User: What surface of the target does this nanobody cover? The target is ABC-three component system middle component 7, from Streptococcaceae.

Target: MKLPSKLISYNESIFPKALSIIELINNGTNKVIEVYIKSNMESTDFIDALCFLFAINKIQLNEDGVLKNVN

Starting nanobody: QVQLVESGGGLVQAGGSLRLSCAASGYTSSLTSMGWFRQAPGKEREGVAAMSVRTGITLYADSVKGRFTISRDKGKNTVYLQMDSLKPEDTATYYCAAWPLTSGGSDPSHWGQGTQVTVSS

Predicted structure:
């Protein structure tokens, strides 16, 4: 996924949301649709947090919709 | 009542280092995440680094990755920000914050009063 850097938010709300997503992935929920459902976030917040995690190279997404925490 | 107190700010030349500390006191058992945020004059407050105090998972803003390190002293309820290779654009008021890590990603619920970091060229 390719995102322009100036569209990535670093506001005070994104870090808690991103950390929550990583916790879900580390606990075994790794299909992107299941992560979204369990995150209990509005879709725009989820997309923003996911884009942040991609932008900082914390996650990868494969062809099957599986997210992986990569550091 | 929960209180967060930052310390360690100051004036430093570019390329230098500082270590910020955030001591948490009071009833903190539900505050399972802590982080550092900063606000430069005329700008919105932005996230710098965060961690789950339970699992040790960390996140960093891209602008500080590789230069800043968040860490924790488990025995003292203290979180640190080691800031290396400082640049003038790192000049800001740095705030410690804490929050419960929930599925919805709750906003930070507790904030310190801030500590000033000034990086001169």
């Amino acid at each position: 996924m390719k995102l322009p850097s100036k569209l990535i938010s670093y506001n005070e709300s994104i870090f808690p949301k991103a950390l929550s997503i990583i916790e879900l992935i580390n606990n075994g929920t790794n299909k992107v649709i299941e992560v979204y459902i369990k995150s209990n976030m509005e879709s725009t917040d989820f997309i923003d947090a996911l884009c942040f995690l991609f932008a900082i190279n914390k996650i990868q997404l494969n062809e099957d919709g599986v997210l992986k925490n990569v550091n | 009542q929960v209180q967060l107190v930052e310390s360690g700010g100051g004036l430093v030349q570019a390329g230098g280092s500082l270590r910020l500390s955030c001591a948490a006191s009071g009833y903190t058992s539900s505050l399972t995440s802590m982080g550092w945020f900063r606000q430069a004059p005329g700008k919105e407050r932005e996230g710098v680094a965060a961690m789950s105090v339970r699992t040790g998972i960390t996140l960093y803003a891209d602008s500080v990755k590789g230069r800043f390190t968040i860490s924790r002293d488990k025995g003292k309820n203290t979180v640190y920000l080691q800031m290396d290779s400082l640049k003038p654009e790192d000049t800001a008021t740095y705030y410690c914050a804490a929050w419960p890590l929930t599925s919805g990603g709750s906003d930070p619920s507790h904030w310190g009063q801030g500590t000033q970091v000034t990086v001169s060229s």

Expert: It covers a mostly helical face, where the target's nonpolar Phe15, Pro16 and Leu19 lie between its acidic Glu12 and Glu23. The binder uses CDR2, CDR3 and part of its framework. Numbering is sequential along each chain, with no antibody scheme. All structures here are predicted, and every binding verdict is computed from them, not measured.

User: The first trial puts methionine in place of Leu101 and isoleucine in place of Gly104, in the binder's CDR3. Leu101 rests against target Leu19, Ser20 and Glu23, while Gly104 shares a backbone hydrogen bond with target Ser39. Should this bind worse than the start?

Expert: Yes, it is predicted to be far worse, with no reliable placement on the target. Either edit could be responsible. The start remains the running best.

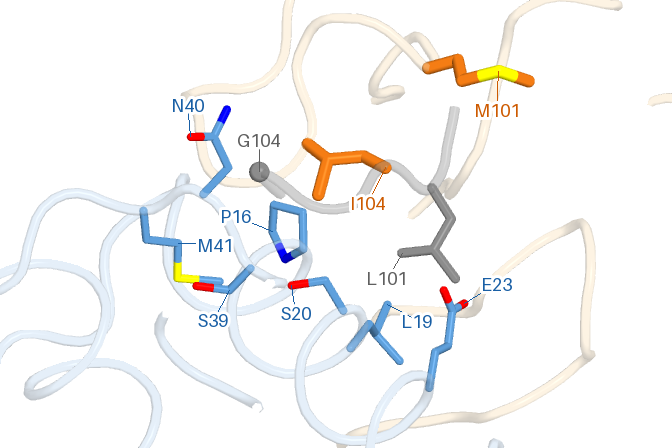
Isoleucine at 104 and methionine at 101, with old side chains gray, new ones orange, and target residues including Leu19 and Ser39 blue. Only one of the repeated predictions is pictured each time, with dashes for its possible hydrogen bonds; only those that persist from model to model count as bonds in the text.

User: Categorise alanine in place of Ser33, leucine in place of Ser106 and proline in place of Asp107. The serines graze target Leu19 and Pro16 respectively; Asp107 hydrogen-bonds to target Ser13 and forms a salt bridge with Lys17.

Expert: Affinity-enhancing, as modelled, so all three carry forward. Ala33 and Leu106 keep those light contacts, while Pro107 only brushes target Pro16. Binder Glu46 and Gly47 gain contacts with target Asn11, Leu59 trades target Lys58 for Phe52, and Ile57 loses target Leu19. Proline may stiffen CDR3 enough to offset the lost polar bonds, but its effect isn't isolated.

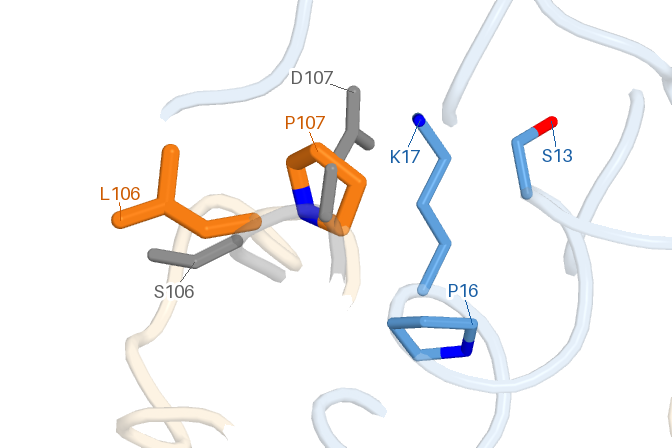
Proline at 107 and leucine at 106, with target Ser13, Pro16 and Lys17.

User: Is tyrosine in place of Leu101, with isoleucine in place of Gly104, deleterious? Leu101 still meets target Leu19, Ser20 and Glu23, and Gly104 target Ser39.

Expert: Yes, severely, by prediction. No convincing complex forms. Tyrosine may be too bulky here, though the isoleucine is common to both losses so far.

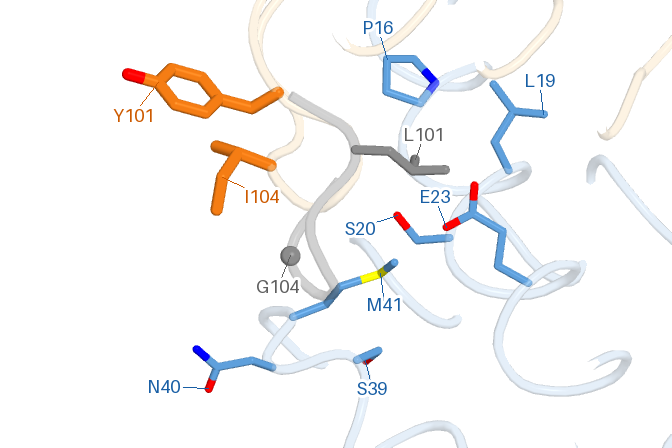
Isoleucine at 104 and tyrosine at 101, with target Leu19, Ser20 and Ser39.

User: Take lysine in place of Ile57 and alanine in place of Pro107. Ile57, in CDR2, lies against target Ile22, Glu23 and Asn26; Pro107 skims target Pro16. Should this bind worse than the running best?

Expert: Yes, far worse in the prediction, which finds no dependable pose. Lysine may fit poorly beside target Ile22, or alanine may loosen CDR3.

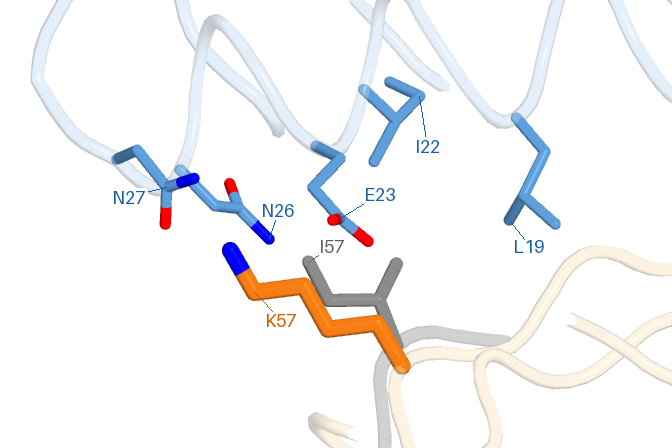
Lysine at 57, overlaid on the earlier pose, with target Ile22, Glu23 and Asn26.

User: Categorise phenylalanine in place of Leu101, tyrosine in place of Gly104 and aspartate in place of Gly105. The first two hold the target's helix and Ser39; Gly105 grazes target Pro16, Lys17, Ser20 and Met41.

Expert: Strongly affinity-reducing, as computed. The binder's position becomes uncertain, perhaps because three larger side chains crowd the loop.

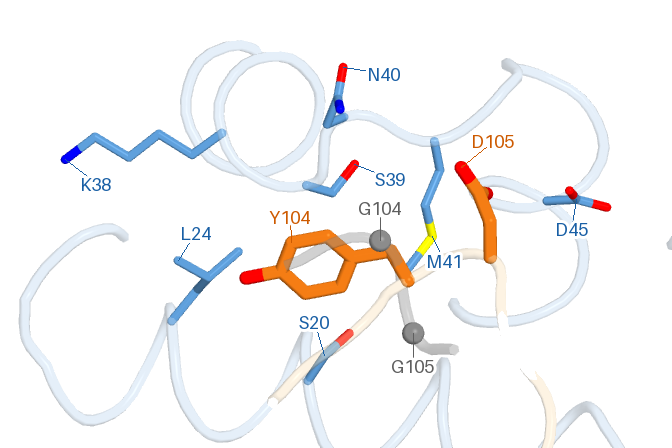
Tyrosine at 104 and aspartate at 105, overlaid on the earlier pose, with target Ser39, Asn40 and Met41.

User: Consider leucine in place of Met51, methionine in place of Ile57 and tyrosine in place of Trp99. On the target, Met51 brushes Leu19, Ile57 meets Ile22, Glu23 and Asn26, and Trp99 covers Pro16. Is this deleterious?

Expert: Yes, predicted binding falls sharply, and no clear pose emerges. These fairly conservative edits suggest that shape matters as well as hydrophobicity.

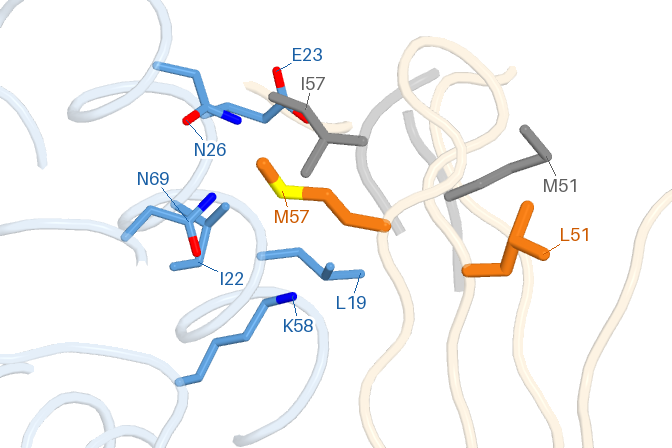
Methionine at 57 and leucine at 51, with target Leu19, Ile22 and Glu23.

User: Should tyrosine in place of Arg54 and valine in place of Leu59 weaken binding? Arg54 just reaches target Glu23; Leu59 nestles against target Phe15, Ala18, Leu19 and Phe52.

Expert: Yes, a large loss is expected. The complex is unresolved, but valine may be too short for that nonpolar patch, and removing arginine takes positive charge away from target Glu23.

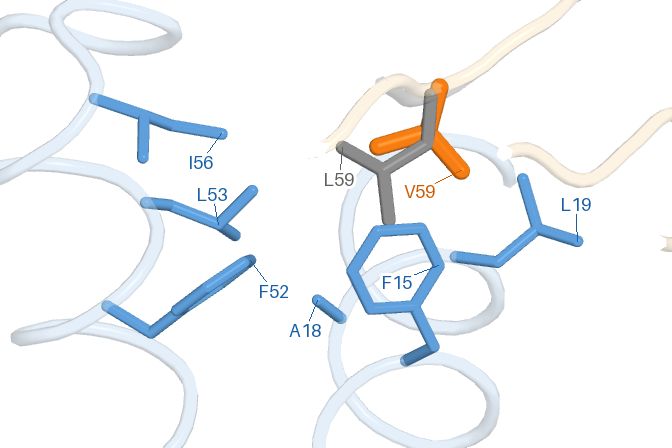
Valine at 59, overlaid on the earlier pose, with target Phe15, Ala18 and Phe52.

User: Categorise aspartate in place of Trp99, which covers target Pro16, and tyrosine in place of Gly105, which skims the target around Lys17.

Expert: Affinity-reducing by a wide computed margin, with no trustworthy pose. Aspartate cannot offer proline a broad ring face, and tyrosine may lack room.

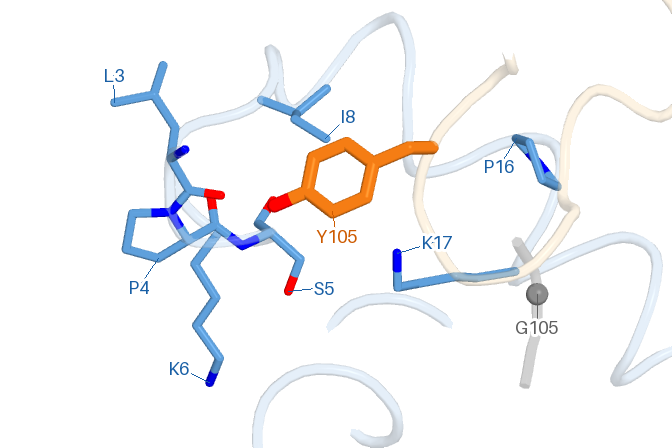
Tyrosine at 105, overlaid on the earlier pose, with target Ile8, Pro16 and Lys17.

User: Is asparagine in place of Ile57, with leucine in place of Gly104, deleterious? Ile57 touches target Ile22, Glu23 and Asn26; Gly104 bonds to the backbone of target Ser39.

Expert: No, it is predicted to be advantageous, and both edits join the running best. Asn57 still contacts target Ile22 and Asn26 and adds hydrogen bonds to Glu23 and Asn26. Leu104 exchanges the backbone bond for packing against target Asn40. Binder Glu44 now bonds to target Asn11, and binder Arg45 and Pro107 press against target Glu12. An amide plausibly suits the helix's polar edge, though either edit could supply the gain.

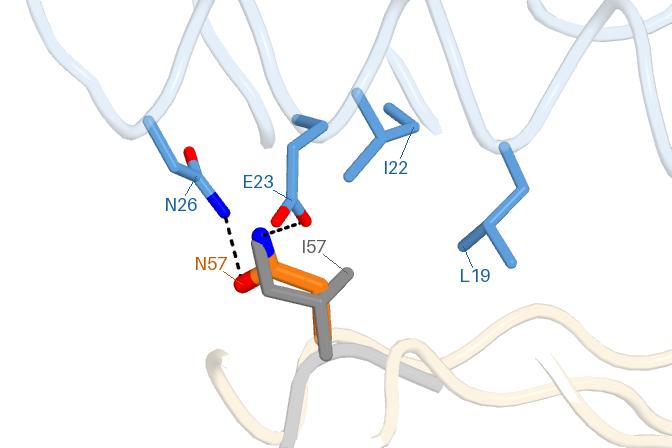
Asparagine at 57, with target Ile22, Glu23 and Asn26.

User: Take glutamine in place of Ala33, arginine in place of Leu101 and alanine in place of Gly105. On the target, Ala33 grazes Leu19, Leu101 meets Leu19, Ser20 and Glu23, and Gly105 now skims Ile8, Ser13 and Lys17. Should this bind worse?

Expert: Yes, far worse, as modelled. Gln33 settles against target Pro16 and Leu19 and Ala105 makes only faint contacts, while Arg101 finds no stable partner. Binder Arg54 loses a salt bridge to target Glu23, and Leu104 leaves target Asn40. Losing the packing at 101 is a likely contributor.

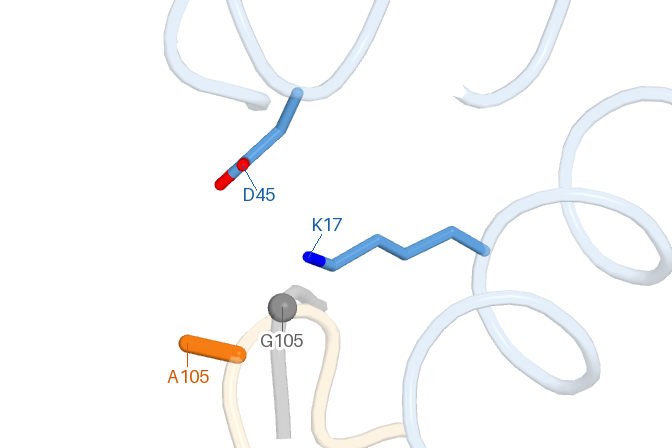
Alanine at 105, with target Lys17 and Asp45.

User: Categorise histidine in place of Ser52, lysine in place of Thr55 and phenylalanine in place of Leu106. Ser52 and Thr55 hydrogen-bond to target Glu23; Leu106 brushes target Ile8, Ser13 and Pro16.

Expert: Heavily affinity-reducing in the prediction, with no settled placement. Larger residues may disrupt the hydrogen bonds around target Glu23, despite lysine's complementary charge.

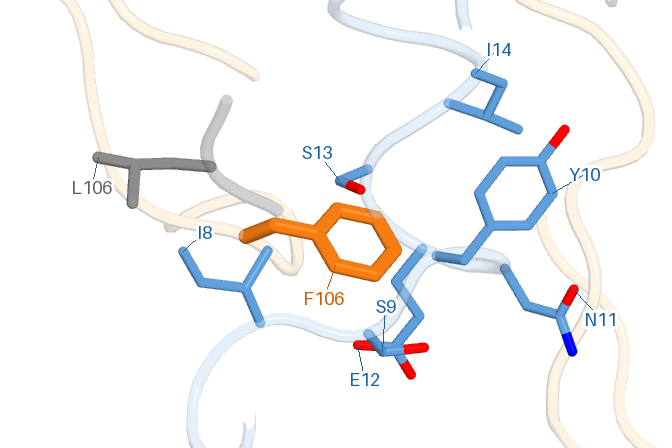
Phenylalanine at 106, overlaid on the earlier pose, with target Ile8 and Ser13.

User: Consider isoleucine in place of Trp99, leucine in place of Pro107 and glutamate in place of Pro108. Trp99 and Pro108 contact target Pro16, and Pro107 target Glu12. Is this deleterious?

Expert: Yes, the computed penalty is large, and the pose is uncertain. The edits probably disturb both the loop's shape and its hold on target Pro16.

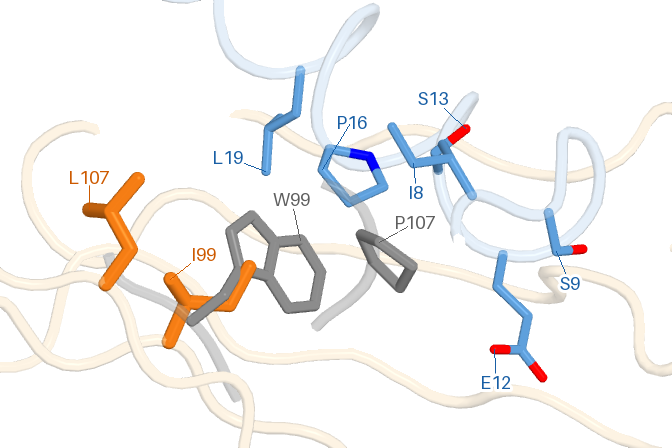
Leucine at 107 and isoleucine at 99, overlaid on the earlier pose, with target Glu12 and Pro16.

User: Should leucine in place of Asn57 and glutamate in place of Thr58 bind worse? Asn57 bonds to target Glu23 and Asn26, and Thr58's backbone to target Lys58.

Expert: Yes, much weaker binding is predicted, without a credible complex. Leucine cannot make the amide's hydrogen bonds, which may explain part of the loss.

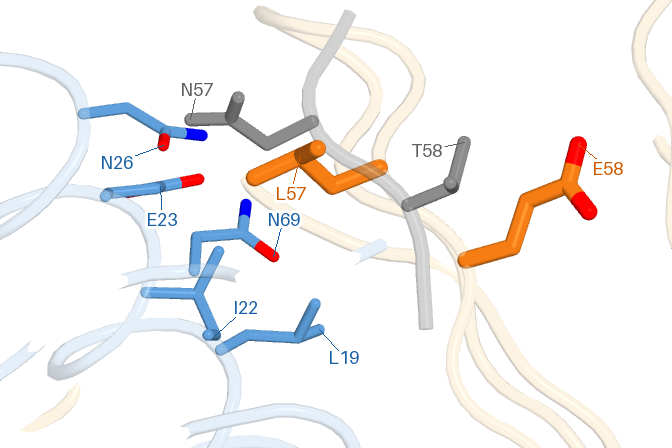
Leucine at 57 and glutamate at 58, with target Ile22, Glu23 and Asn26.

User: Categorise arginine in place of Thr55, phenylalanine in place of Leu59 and phenylalanine in place of Leu104. On the target, Thr55 bonds to Glu23, Leu59 meets Phe15, Ala18 and Phe52, and Leu104 touches Asn40.

Expert: Sharply affinity-reducing, as modelled. No reliable arrangement appears; all three side chains grow, so crowding is plausible.

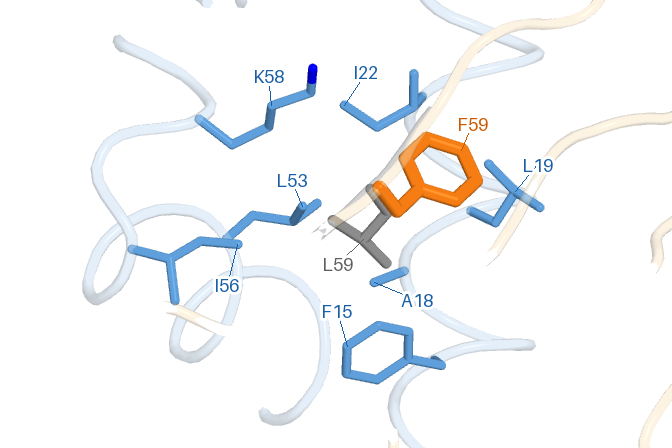
Phenylalanine at 59, overlaid on the earlier pose, with target Phe15, Ala18 and Leu19.

User: Take serine in place of Leu104, leucine in place of Gly105 and serine in place of Leu106. Leu104 rests on target Asn40; the others lightly touch the target around Ile8 and Ser13. Is this deleterious?

Expert: Yes, greatly, by prediction, and the binder has no definite pose. The loop may need glycine's small size at 105, or miss its flanking leucines.

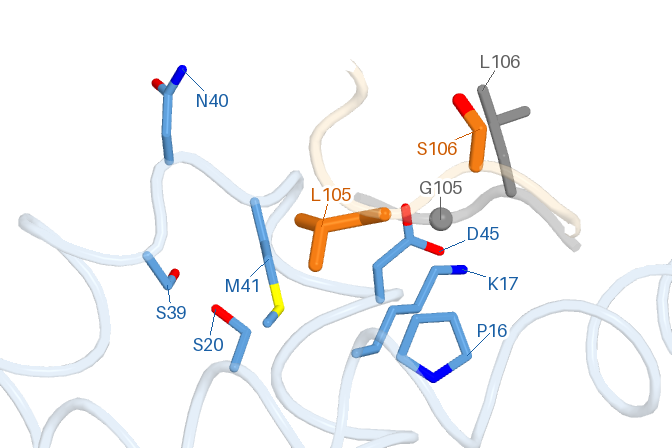
Leucine at 105 and serine at 106, with target Pro16, Lys17 and Met41.

User: Consider threonine in place of Ser52, serine in place of Leu101 and serine in place of Gly105. On the target, Ser52 bonds to Glu23, Leu101 covers Leu19, Ser20 and Glu23, and Gly105 skims Lys17. Should this bind worse?

Expert: Yes, it is expected to be far worse. Thr52 keeps the bond and packs against target Leu19 and Glu23, and Ser105 meets target Lys17 and Met41. However, Ser101 has no lasting contact, Leu104 shifts from target Asn40 to Ser20, and binder Pro107 and Pro108 lose their packing. The new contacts apparently cannot replace CDR3's former grip.

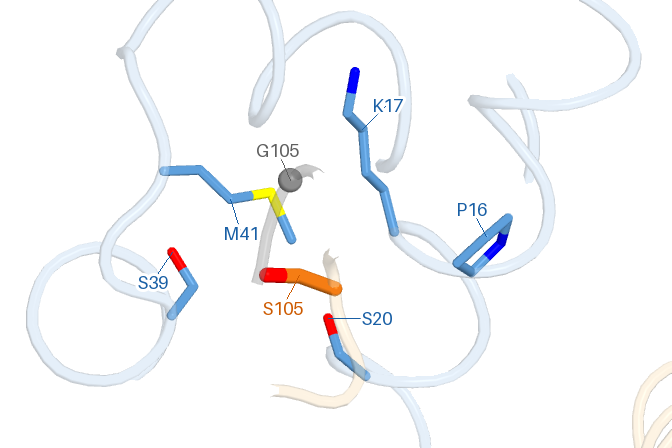
Serine at 105, with the old binder overlaid on the new pose, beside target Lys17 and Met41.

User: Categorise isoleucine in place of Asn57, serine in place of Leu106 and tyrosine in place of Pro107. On the target, Asn57 bonds to Glu23 and Asn26, Leu106 grazes Ile8, Ser13 and Pro16, and Pro107 meets Glu12.

Expert: Strongly affinity-reducing, as computed. Ile57 touches target Ile22 and Asn26 without hydrogen bonds, Ser106 makes only glancing contacts, and Tyr107 retains target Glu12. Packing is gained at target Tyr10 and Phe15, but binder Glu44 loses target Asn11 and Leu104 loses target Asn40. This fits a benefit from Asn57 without isolating it.

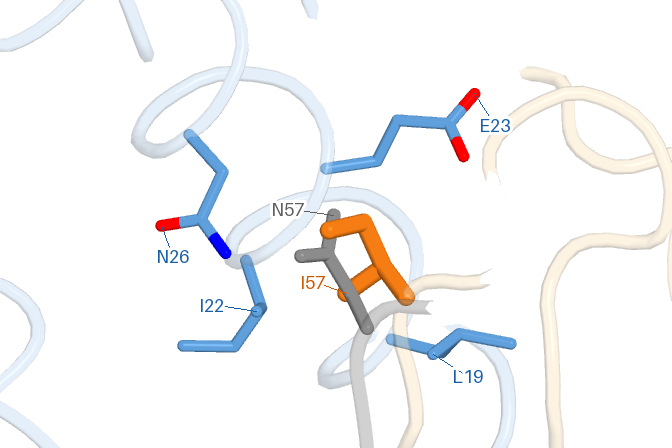
Isoleucine at 57, with target Ile22, Glu23 and Asn26.

User: Is asparagine in place of Thr55, with leucine in place of Gly105, deleterious? Thr55 bonds to target Glu23; Gly105 brushes target Ile8, Ser13 and Lys17.

Expert: Yes, predicted binding drops steeply, leaving no convincing pose. Leucine may not fit the loop, or asparagine may misplace the hydrogen bond.

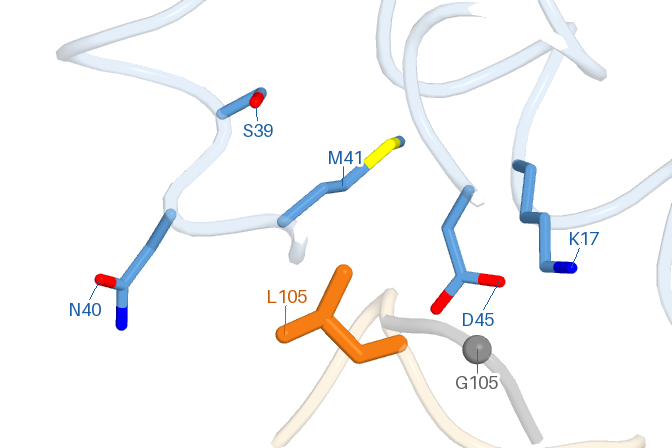
Leucine at 105, overlaid on the earlier pose, with target Lys17, Met41 and Asp45.

User: Take tyrosine in place of Asn57, isoleucine in place of Leu106 and asparagine in place of Pro107. On the target, Asn57 bonds to Glu23 and Asn26, Leu106 skims the surface around Ser13, and Pro107 touches Glu12. Should this bind worse?

Expert: Yes, far worse, as modelled, with no dependable placement. Tyrosine may overfill the amide's site, and losing proline may relax CDR3.

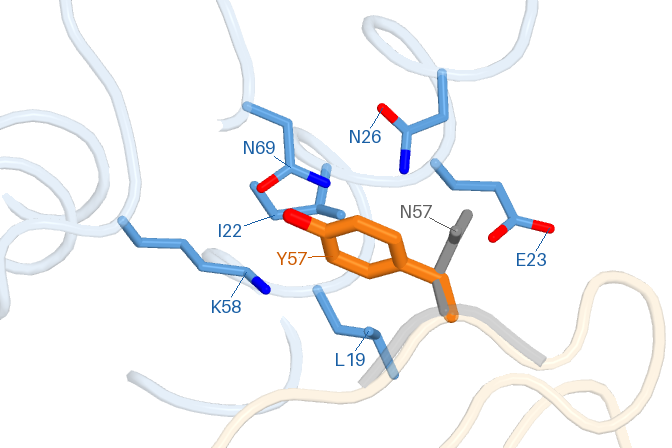
Tyrosine at 57, overlaid on the earlier pose, with target Ile22, Glu23 and Asn26.

User: Which design is best overall?

Expert: The one carrying Ala33, Asn57, Leu104, Leu106 and Pro107. It is predicted to bind far better than the start, with moderate confidence in its interface.

Final nanobody: QVQLVESGGGLVQAGGSLRLSCAASGYTSSLTAMGWFRQAPGKEREGVAAMSVRTGNTLYADSVKGRFTISRDKGKNTVYLQMDSLKPEDTATYYCAAWPLTSLGLPPSHWGQGTQVTVSS

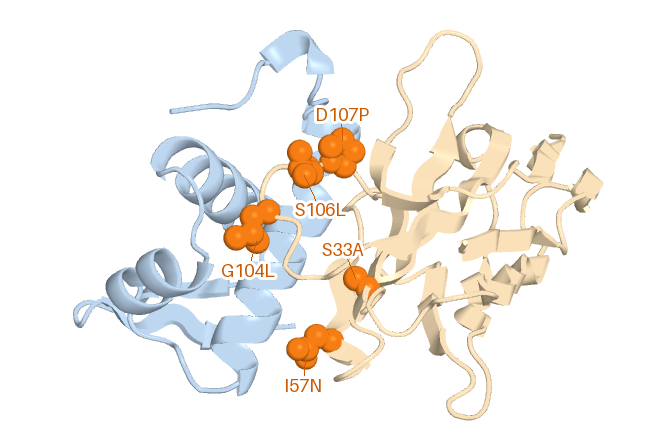
The final complex, with the target pale blue, the binder pale orange and side chains that differ from the start as orange spheres.

User: What does this target want from a binder?

Expert: The predictions favor a nonpolar centre with polar edges. In the centre, binder Leu59 fits target Phe15, Ala18 and Phe52, Trp99 and Pro108 cover target Pro16, and Leu101 lies along target Leu19, Ser20 and Glu23. At one edge, the binder's compact, polar Ser52, Thr55 and Asn57 join its Arg54 around target Glu23. At the other, framework Phe37, Arg45 and Trp111 surround target Glu12.

In CDR3 they favor glycine at 105 between two leucines, followed by proline at 107. They disfavor variants that replace Leu59, Trp99, Leu101 or Gly105, or bring bulkier groups to positions 52, 55 and 57. Because every trial combines edits, each single-position preference remains an inference.